Editing a nanobody against a Lutibacter nucleoid-associated protein

The target is a nucleoid-associated protein from Lutibacter, possibly one domain of it: MFGDLSEMMTKLKEAQVKIEETKKRLDTVLIDDEAGNGNIKVTVTANGIIKNISISENLKDREEIEDYLIIALNKSLQKASEIRENELAQAAKNGMPNIPGLDLLD

The starting nanobody, numbered sequentially along its chain, is: QVQLVESGGGSVQPGGSLRLSCVVSGYTISIPIMGWFRQVPGKGLEWVSGIILRSGTTYYADSVKGRFTISQDNAKNTVYLQMNSLKPEDTAMYYCAAFAFDRSIWEISEYWGKGTQVTVSS

Predicted complex (target, then binder):
């Protein structure tokens, strides 16, 4: 039974810590992707930070390079966004106090 | 931004009653928990009462149970604290607080009003 708001505040602060820990861990989660039959490769973090771009010497046309970069980055950033969303939602769900009638995730 | 504005404080004799109001504005995120806290000069914040807005479930500190009633009016975005049988020990600055989860930044947020003074004396 949750009868003391002081305990609720303590549990909410603990949940915030777990969410912040997950945000930090996601900086180490890497997503690799490619375009142009592997001639463009990118690496991003789950927090959406671009870590690496590799462009094959086989690609010389500027517009082709630009087009493939857009494809690879958008694809990798979409995956990163999905991972980030799922991990943070799970951290929030697992860290939040279980109080009758309370749903902080909605 | 969420803003909380308290009102209804004042001076009253022991045994009297006051009703505090907390108007919530800027409500763009879910605010599931609201409550009242109080502070006597030279002491820390003391929790008084809380309410879970979706269920209407209420909670009270032992020192006010049976004398105070927290309630809500969702149509007015207002939370009330009805304070009956007031004692000199209830003299304090009363603060309204809200605790919400801001999903856009994945943060648990606290919002506080500026407070309203309640003085119980002869």
């Amino acid at each position: 039974m949750f009868g003391d708001l002081s305990e609720m505040m303590t549990k909410l602060k603990e949940a915030q810590v777990k969410i912040e820990e997950t945000k930090k861990r996601l900086d180490t989660v890497l997503i690799d992707d490619e375009a142009g039959n592997g001639n463009i490769k990118v690496t991003v973090t789950a927090n959406g930070i671009i870590k690496n771009i590799s462009i094959s010497e086989n690609l010389k046309d500027r517009e082709e390079i630009e087009d493939y970069l857009i494809i690879a980055l958008n694809k990798s950033l979409q995956k990163a966004s999905e991972i980030r969303e799922n991990e943070l939602a799970q951290a929030a769900k697992n860290g939040m106090p279980n109080i009758p009638g309370l749903d902080l995730l909605d | 931004q969420v803003q909380l504005v308290e009102s209804g404080g004042g001076s009253v004799q022991p045994g009297g009653s006051l009703r505090l109001s907390c108007v919530v504005s800027g409500y763009t995120i879910s605010i599931p928990i609201m409550g009242w806290f109080r502070q006597v000069p030279g002491k820390g914040l003391e929790w008084v009462s809380g309410i879970i807005l979706r269920s209407g479930t209420t909670y009270y500190a032992d020192s006010v149970k049976g004398r105070f009633t927290i309630s809500q009016d969702n149509a007015k975005n207002t939370v009330y604290l009805q304070m009956n049988s007031l004692k000199p020990e209830d003299t304090a600055m009363y603060y309204c607080a809200a605790f919400a989860f801001d999903r856009s930044i994945w943060e648990i947020s606290e919002y506080w009003g500026k407070g309203t003074q309640v003085t119980v004396s002869s």

Every structure here, and every verdict on whether an edit strengthens, weakens or maintains binding, comes from computation rather than measurement.

Problem: With the starting nanobody as the template, what does p.Ile33Met + p.Phe99Met + p.Trp106Lys do?

Solution: The variant is predicted to bind far worse and has no reliable pose. In the template, CDR1's Ile33 touches target Met8 and Leu102, while in CDR3, Phe99 meets target Met9 and Trp106 lies against target Glu85, Leu88 and Ala89. Trading a broad ring for a charged chain is a plausible cause, but these edits cannot be separated.

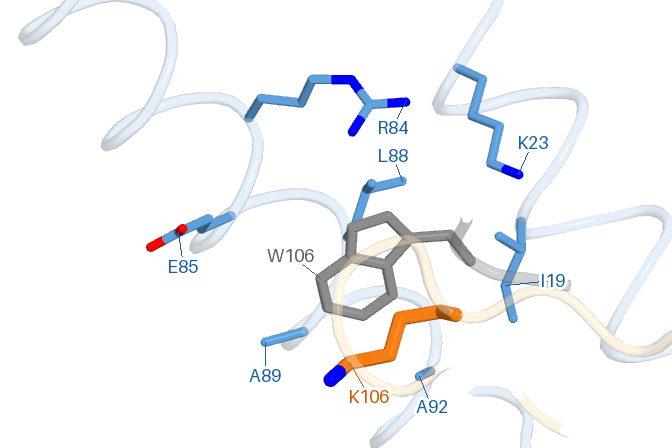
Here p.Trp106Lys is shown near target Lys23, Glu85, Leu88 and Ala89, with the old side chain gray, the new one orange and target residues blue. Here and below, any dashes link polar atoms that lie close in one sampled model; a bond that most other predictions lack is treated as absent in the text.

Problem: How does p.Pro32Ala + p.Ile33Arg + p.Arg103Phe fare?

Solution: Predicted binding is about the same, so the template stays. The pose shifts, however. In CDR1, Ala32 loses proline's contacts with target Leu102 and Leu104, while Arg33 reaches target Gly101, Asp103 and Leu104 and hydrogen-bonds to the Asp103 backbone. CDR3's Phe103 exchanges a salt bridge to target Glu85 for contact with target Leu105. Gains and losses seem to cancel.

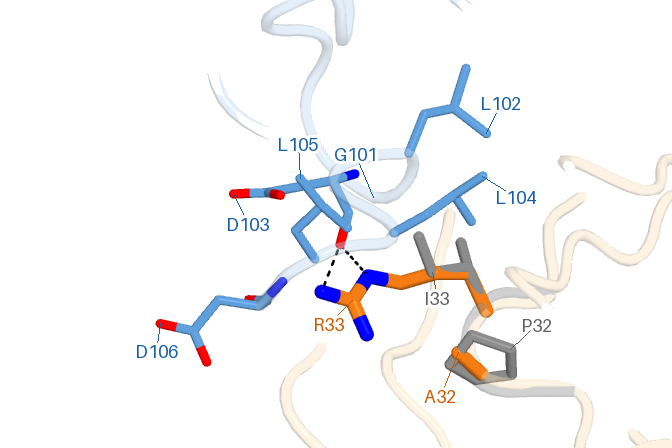
The edits p.Ile33Arg + p.Pro32Ala appear beside target Gly101 to Asp106, with the old binder superposed on the new pose.

Problem: What follows from p.Ile52Ser + p.Trp106Thr + p.Ile108Tyr?

Solution: The modelled interface deteriorates sharply, leaving no dependable pose. CDR2's Ile52 normally rests on target Ile99, Gly101 and Leu102, and CDR3's Ile108 nestles among target Leu12, Ala15, Gln16 and Met96. Serine and threonine remove hydrophobic surface and tyrosine may crowd its site, though no single edit can be blamed.

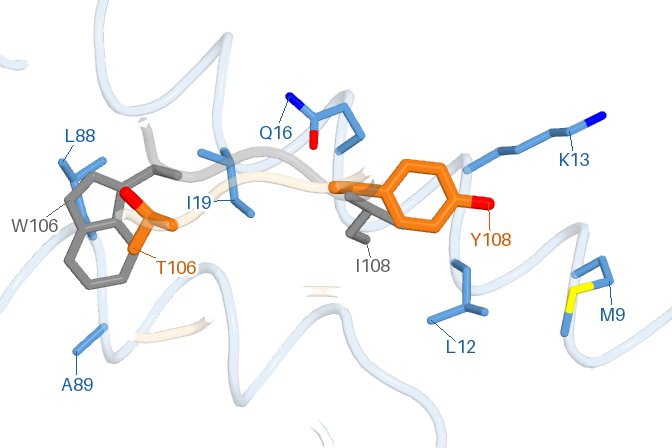
The edits p.Trp106Thr + p.Ile108Tyr are drawn with target Leu12, Gln16, Ile19, Leu88 and Ala89.

Problem: What is the effect of p.Arg54Thr in CDR2?

Solution: It is expected to make little difference and is not kept. Binder Arg54 only grazes target Asp103 and Asp106, so there is little to lose. Threonine hydrogen-bonds to the backbone of target Gly101, while binder Phe101 loses touch with target Leu105.

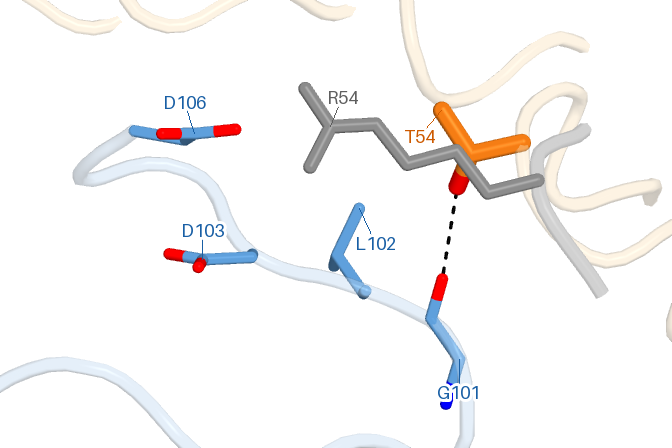
The edit p.Arg54Thr is shown with target Gly101, Leu102, Asp103 and Asp106.

Problem: What about p.Arg54Met + p.Tyr59Leu + p.Ile108Pro?

Solution: This set is expected to hurt badly, and its pose is uncertain. Both CDR2 residues make only glancing contacts in the template, whereas binder Ile108 is well packed and hydrogen-bonds through its backbone to target Gln16. Proline restricts the backbone and lacks an amide hydrogen, making it the likeliest, though unproven, cause.

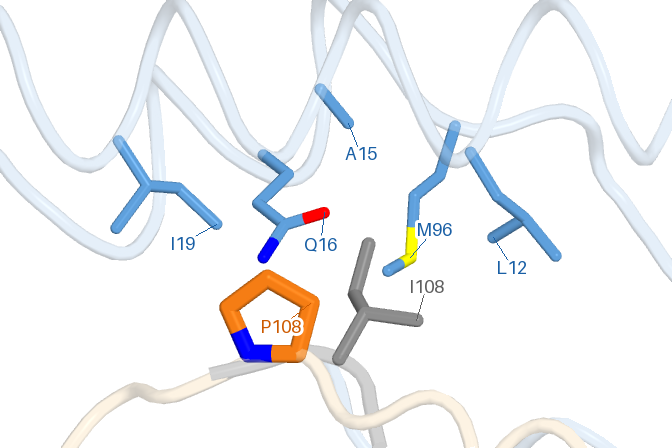
The edit p.Ile108Pro is seen among target Leu12, Ala15, Gln16, Ile19 and Met96.

Problem: How does p.Tyr59Glu in CDR2 compare with the template?

Solution: The modelled interface holds steady, and the template stands. Binder Tyr59 just brushes target Phe2 and Ile99. Glutamate brings a negative charge near target Asp4, while binder Ile33 gains contact with target Ile99. The repulsion may matter little at the edge of the interface.

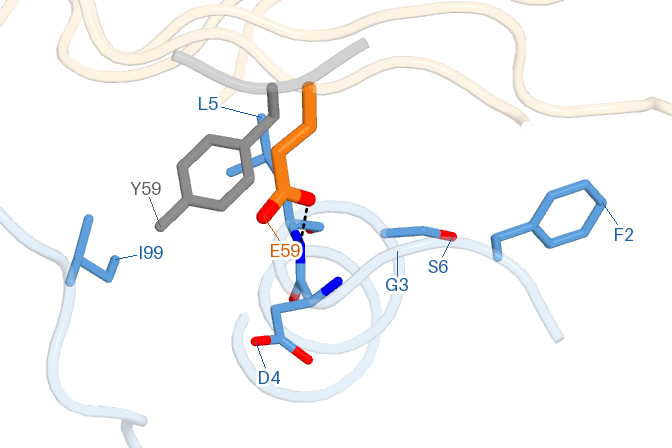
The edit p.Tyr59Glu appears with target Phe2, Gly3, Asp4 and Ile99.

Problem: What happens with p.Pro32Gly + p.Ile33Gln + p.Glu110Pro?

Solution: The variant is predicted to bind worse and cannot be placed with confidence. CDR1 gives up nonpolar side chains facing target Met8, Leu102 and Leu104. Yet alanine and arginine were tolerated there in another combination, so lost packing is an incomplete explanation. Glycine's flexibility may contribute, as may proline replacing CDR3's Glu110, which lightly touches target Met9 and Lys13.

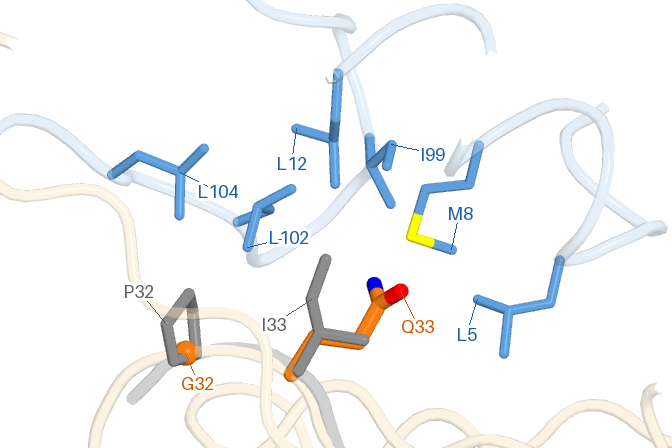
The edits p.Ile33Gln + p.Pro32Gly are shown near target Met8, Leu102 and Leu104, with the variant superposed on the template's pose.

Problem: What does p.Ile52Tyr do in CDR2?

Solution: Predicted binding barely moves, and the edit is set aside. Tyrosine keeps isoleucine's contact with target Leu102 but not those with target Ile99 and Gly101, and binder Trp112 now touches target Met9. This target loop seems able to accommodate a ring without rewarding it.

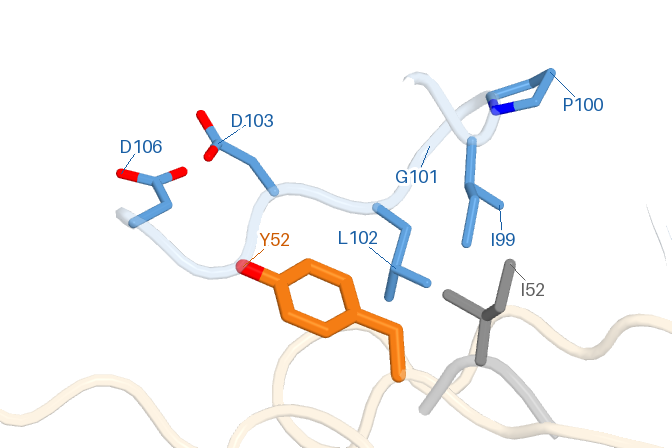
The edit p.Ile52Tyr is drawn beside target Ile99, Pro100, Gly101 and Leu102.

Problem: And p.Ser55Gln, also in CDR2?

Solution: It is expected neither to help nor to hurt, so the template remains. Serine hardly reaches target Gly101, whereas the longer glutamine lies against target Pro100 and Gly101. An added contact need not bring a predicted gain.

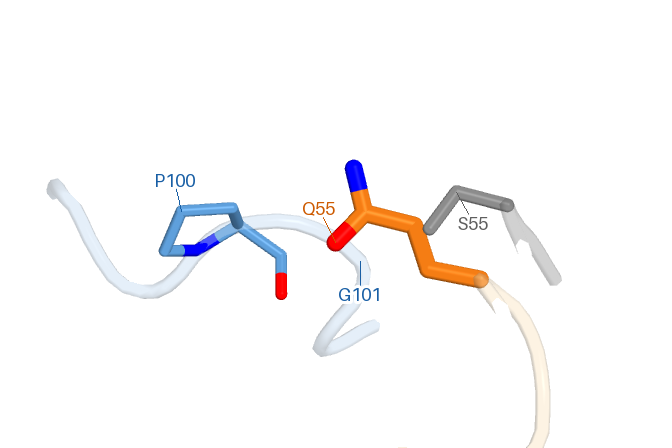
The edit p.Ser55Gln is shown next to target Pro100 and Gly101.

Problem: What comes of p.Trp106Gly on its own?

Solution: The modelled interface deteriorates, and no trustworthy pose remains. Binder Trp106 covers Glu85, Leu88 and Ala89 on a target helix, and its backbone hydrogen-bonds to target Lys23. Glycine removes the ring and probably loosens CDR3. This isolated edit suggests that the tryptophan is an anchor.

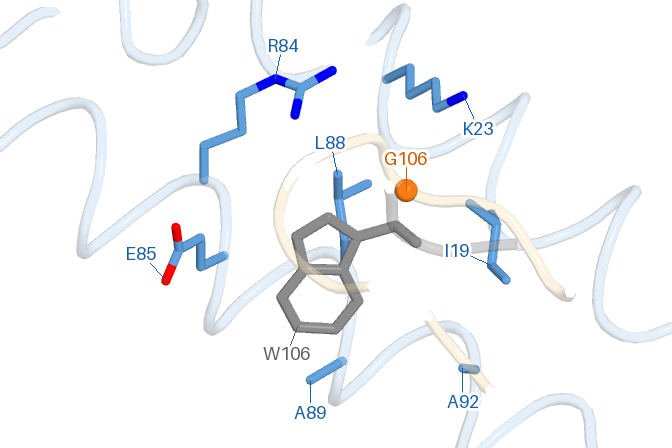
The edit p.Trp106Gly appears with target Lys23, Glu85, Leu88 and Ala89.

Problem: How does p.Phe99Thr in CDR3 turn out?

Solution: It is expected to help, and the variant becomes the template. Phenylalanine rests on target Met9, while threonine touches target Leu12 instead. Binder Arg54 gains a hydrogen bond to the backbone of target Asp106, binder Trp106 reaches target Leu105, and binder Glu107 no longer sits close to the like-charged target Glu20. Binder Phe101 and Ile108 do lose target Met96. The smaller side chain may let the partners settle together more comfortably.

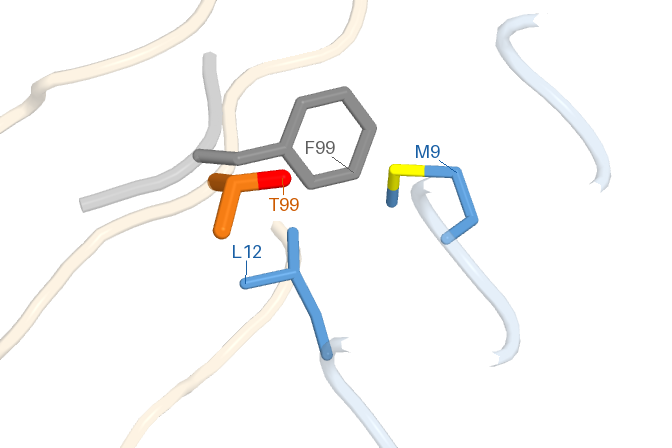
The edit p.Phe99Thr is shown with target Met9 and Leu12.

Problem: On this template, what does p.Pro32Trp + p.Trp106Leu + p.Glu107Gln do?

Solution: The variant is predicted to bind much worse, with its pose unresolved. Leucine is hydrophobic but may be too small to span target Leu88, Ala89 and Leu105 as binder Trp106 does. The new CDR1 tryptophan could also crowd target Leu102 and Leu104. Binder Glu107 only skims target Gln16, making its replacement a less likely cause.

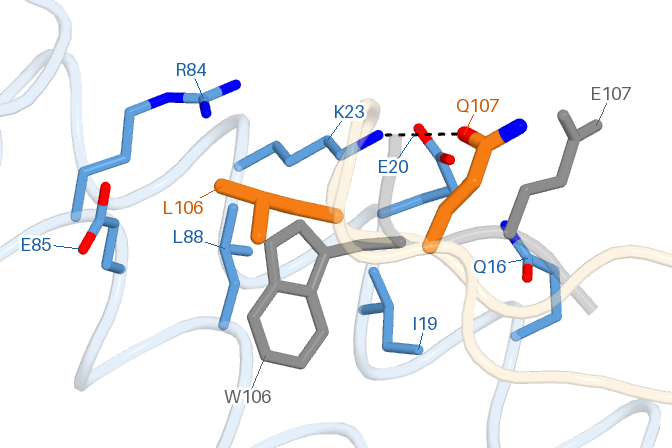
The edits p.Trp106Leu + p.Glu107Gln are drawn near target Gln16, Glu20, Lys23, Glu85 and Leu88.

Problem: What is the result of p.Ser55Met + p.Ile105Gly + p.Ile108Thr?

Solution: The modelled interface deteriorates severely, and no credible pose emerges. Binder Ser55 touches target Gly101, and the backbone of binder Ile105 bonds to target Lys23, an arrangement that glycine might loosen. Threonine keeps the branching of binder Ile108 but offers less nonpolar surface to target Ala15, Gln16 and Leu104. Their separate effects are unknown.

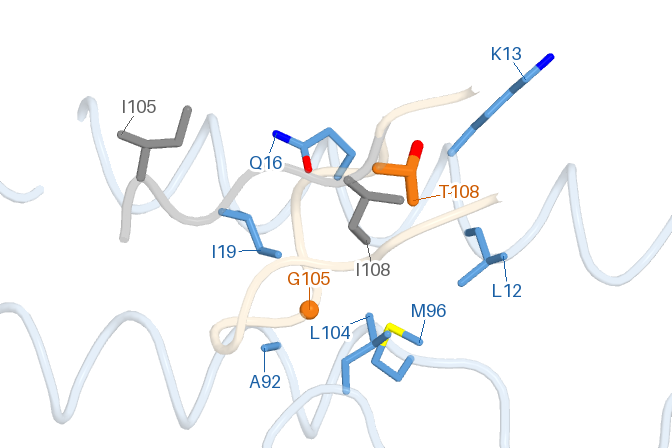
The edits p.Ile108Thr + p.Ile105Gly appear near target Leu12, Gln16, Ile19 and Leu104, with the variant superposed on the template's pose.

Problem: How does p.Pro32Leu + p.Ile33Leu + p.Ile105Leu fare?

Solution: The variant is predicted to bind better, and all three edits enter the template. Binder Leu32 keeps target Leu104, and binder Leu33 keeps target Met8 and adds target Leu5, both letting go of target Leu102. Binder Leu105 preserves the backbone bond to target Lys23.

Elsewhere, binder Phe37 meets target Ser6, binder Trp47 hydrogen-bonds to target Asp4, and binder Tyr59 touches target Gly3, although CDR2 loses some contacts with target Gly101 and Asp106. A closer fit to the target's N-terminal segment may explain the gain, which belongs to the set as a whole.

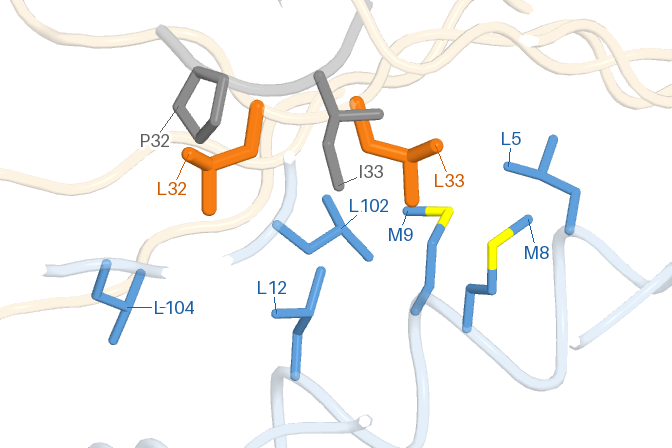
The edits p.Ile33Leu + p.Pro32Leu are shown with target Leu5, Met8, Leu102 and Leu104.

Problem: What does p.Ile108Lys do by itself?

Solution: It is expected to hurt greatly, and the pose becomes unreliable. Binder Ile108 fits against target Ala15, Gln16 and Leu104, so lysine would put a charge into a largely nonpolar site. Together with the earlier sets containing tyrosine, proline or threonine here, this suggests a need for a compact hydrophobic side chain.

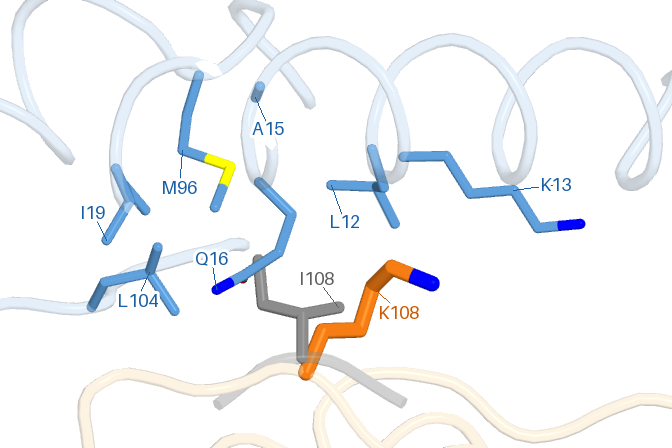
The edit p.Ile108Lys is seen among target Leu12, Ala15, Gln16 and Leu104.

Problem: What is the effect of p.Ile52Val in CDR2?

Solution: The modelled interface is essentially unchanged, and isoleucine stays. Valine is a carbon smaller but touches the same target residues, Gly101 and Leu102. As with tyrosine, exact size seems to matter little here.

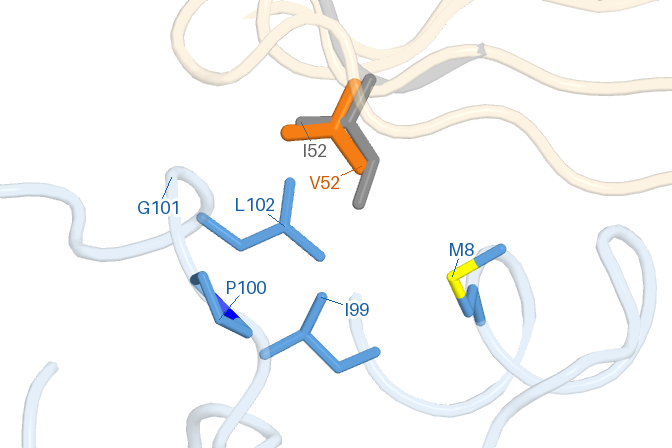
The edit p.Ile52Val is drawn with target Ile99, Gly101 and Leu102.

Problem: What about p.Glu110Asp in CDR3?

Solution: The variant is predicted to bind about as well, so it is not adopted. The shorter acid retains the template's salt bridge to target Lys13 and its contact with target Met9. Binder Leu32 and Leu33 gain target Leu12, but other contacts lapse, including binder Arg54's salt bridge to target Asp106.

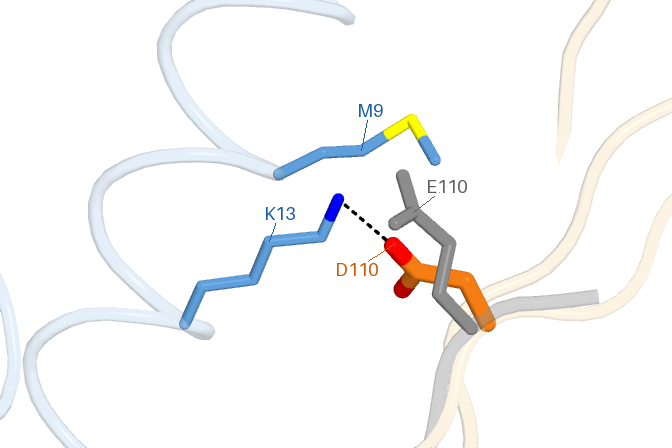
The edit p.Glu110Asp appears beside target Met9 and Lys13.

Problem: What happens with p.Leu105Phe in CDR3?

Solution: No real change in binding is predicted, and the template is retained. The residue bonds to target Lys23 through its backbone, which phenylalanine does equally well, and neither side chain packs against the target. Binder Arg54 again loses its salt bridge to target Asp106 at no evident cost.

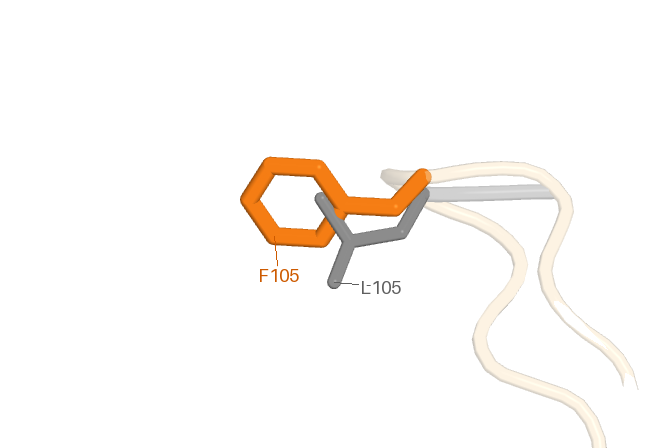
The edit p.Leu105Phe is shown with no target residue near enough to draw.

Problem: How does p.Arg103Tyr in CDR3 compare?

Solution: It is expected to hurt and is not kept. Tyrosine touches target Leu104 and Leu105 and hydrogen-bonds to the Leu104 backbone, but arginine's salt bridge to target Glu85 disappears, and binder Ile108 loses target Leu104. These losses probably outweigh the gains in this pose. Phenylalanine was tolerated here earlier, but with other edits and a shifted pose.

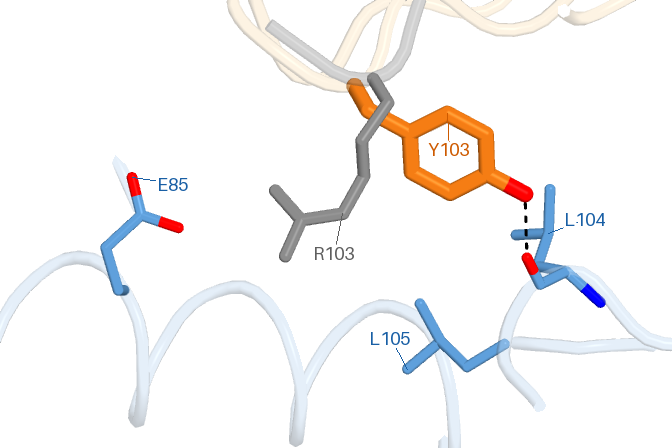
The edit p.Arg103Tyr is drawn with target Glu85, Leu104 and Leu105.

The best design carries p.Pro32Leu + p.Ile33Leu + p.Phe99Thr + p.Ile105Leu. It has a confidently modelled interface and is predicted to bind far better than the starting nanobody.

Its sequence is: QVQLVESGGGSVQPGGSLRLSCVVSGYTISILLMGWFRQVPGKGLEWVSGIILRSGTTYYADSVKGRFTISQDNAKNTVYLQMNSLKPEDTAMYYCAATAFDRSLWEISEYWGKGTQVTVSS

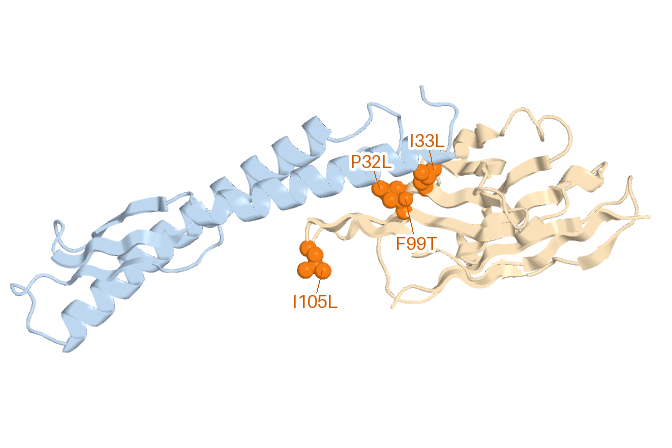
The whole final complex is shown with the target pale blue, the binder pale orange and side chains that differ from the start as orange spheres.

For this target, the predictions favor a binder anchored through CDR3, with a broad aromatic ring at position 106 against target Leu88, Ala89 and Leu105, and a compact hydrophobic isoleucine at 108 against target Ala15, Gln16 and Leu104. Backbone hydrogen bonds to target Gln16 and Lys23 accompany these anchors. Arginine at binder position 103 pairs with target Glu85, and either acid at 110 pairs with target Lys13.

They also favor threonine over phenylalanine at binder position 99, and leucines at 32 and 33, tested only together with leucine at 105. The CDR1 pair meets target Leu5, Met8 and Leu104, while framework Phe37 and Trp47 cover the target's N-terminal segment. Binder positions 52, 54, 55, 59 and 105 accept the single substitutions tried without predicted gain. The changes to avoid are stripping away the ring at 106, putting a charge at 108, and trading the salt bridge at 103 for aromatic packing in this pose.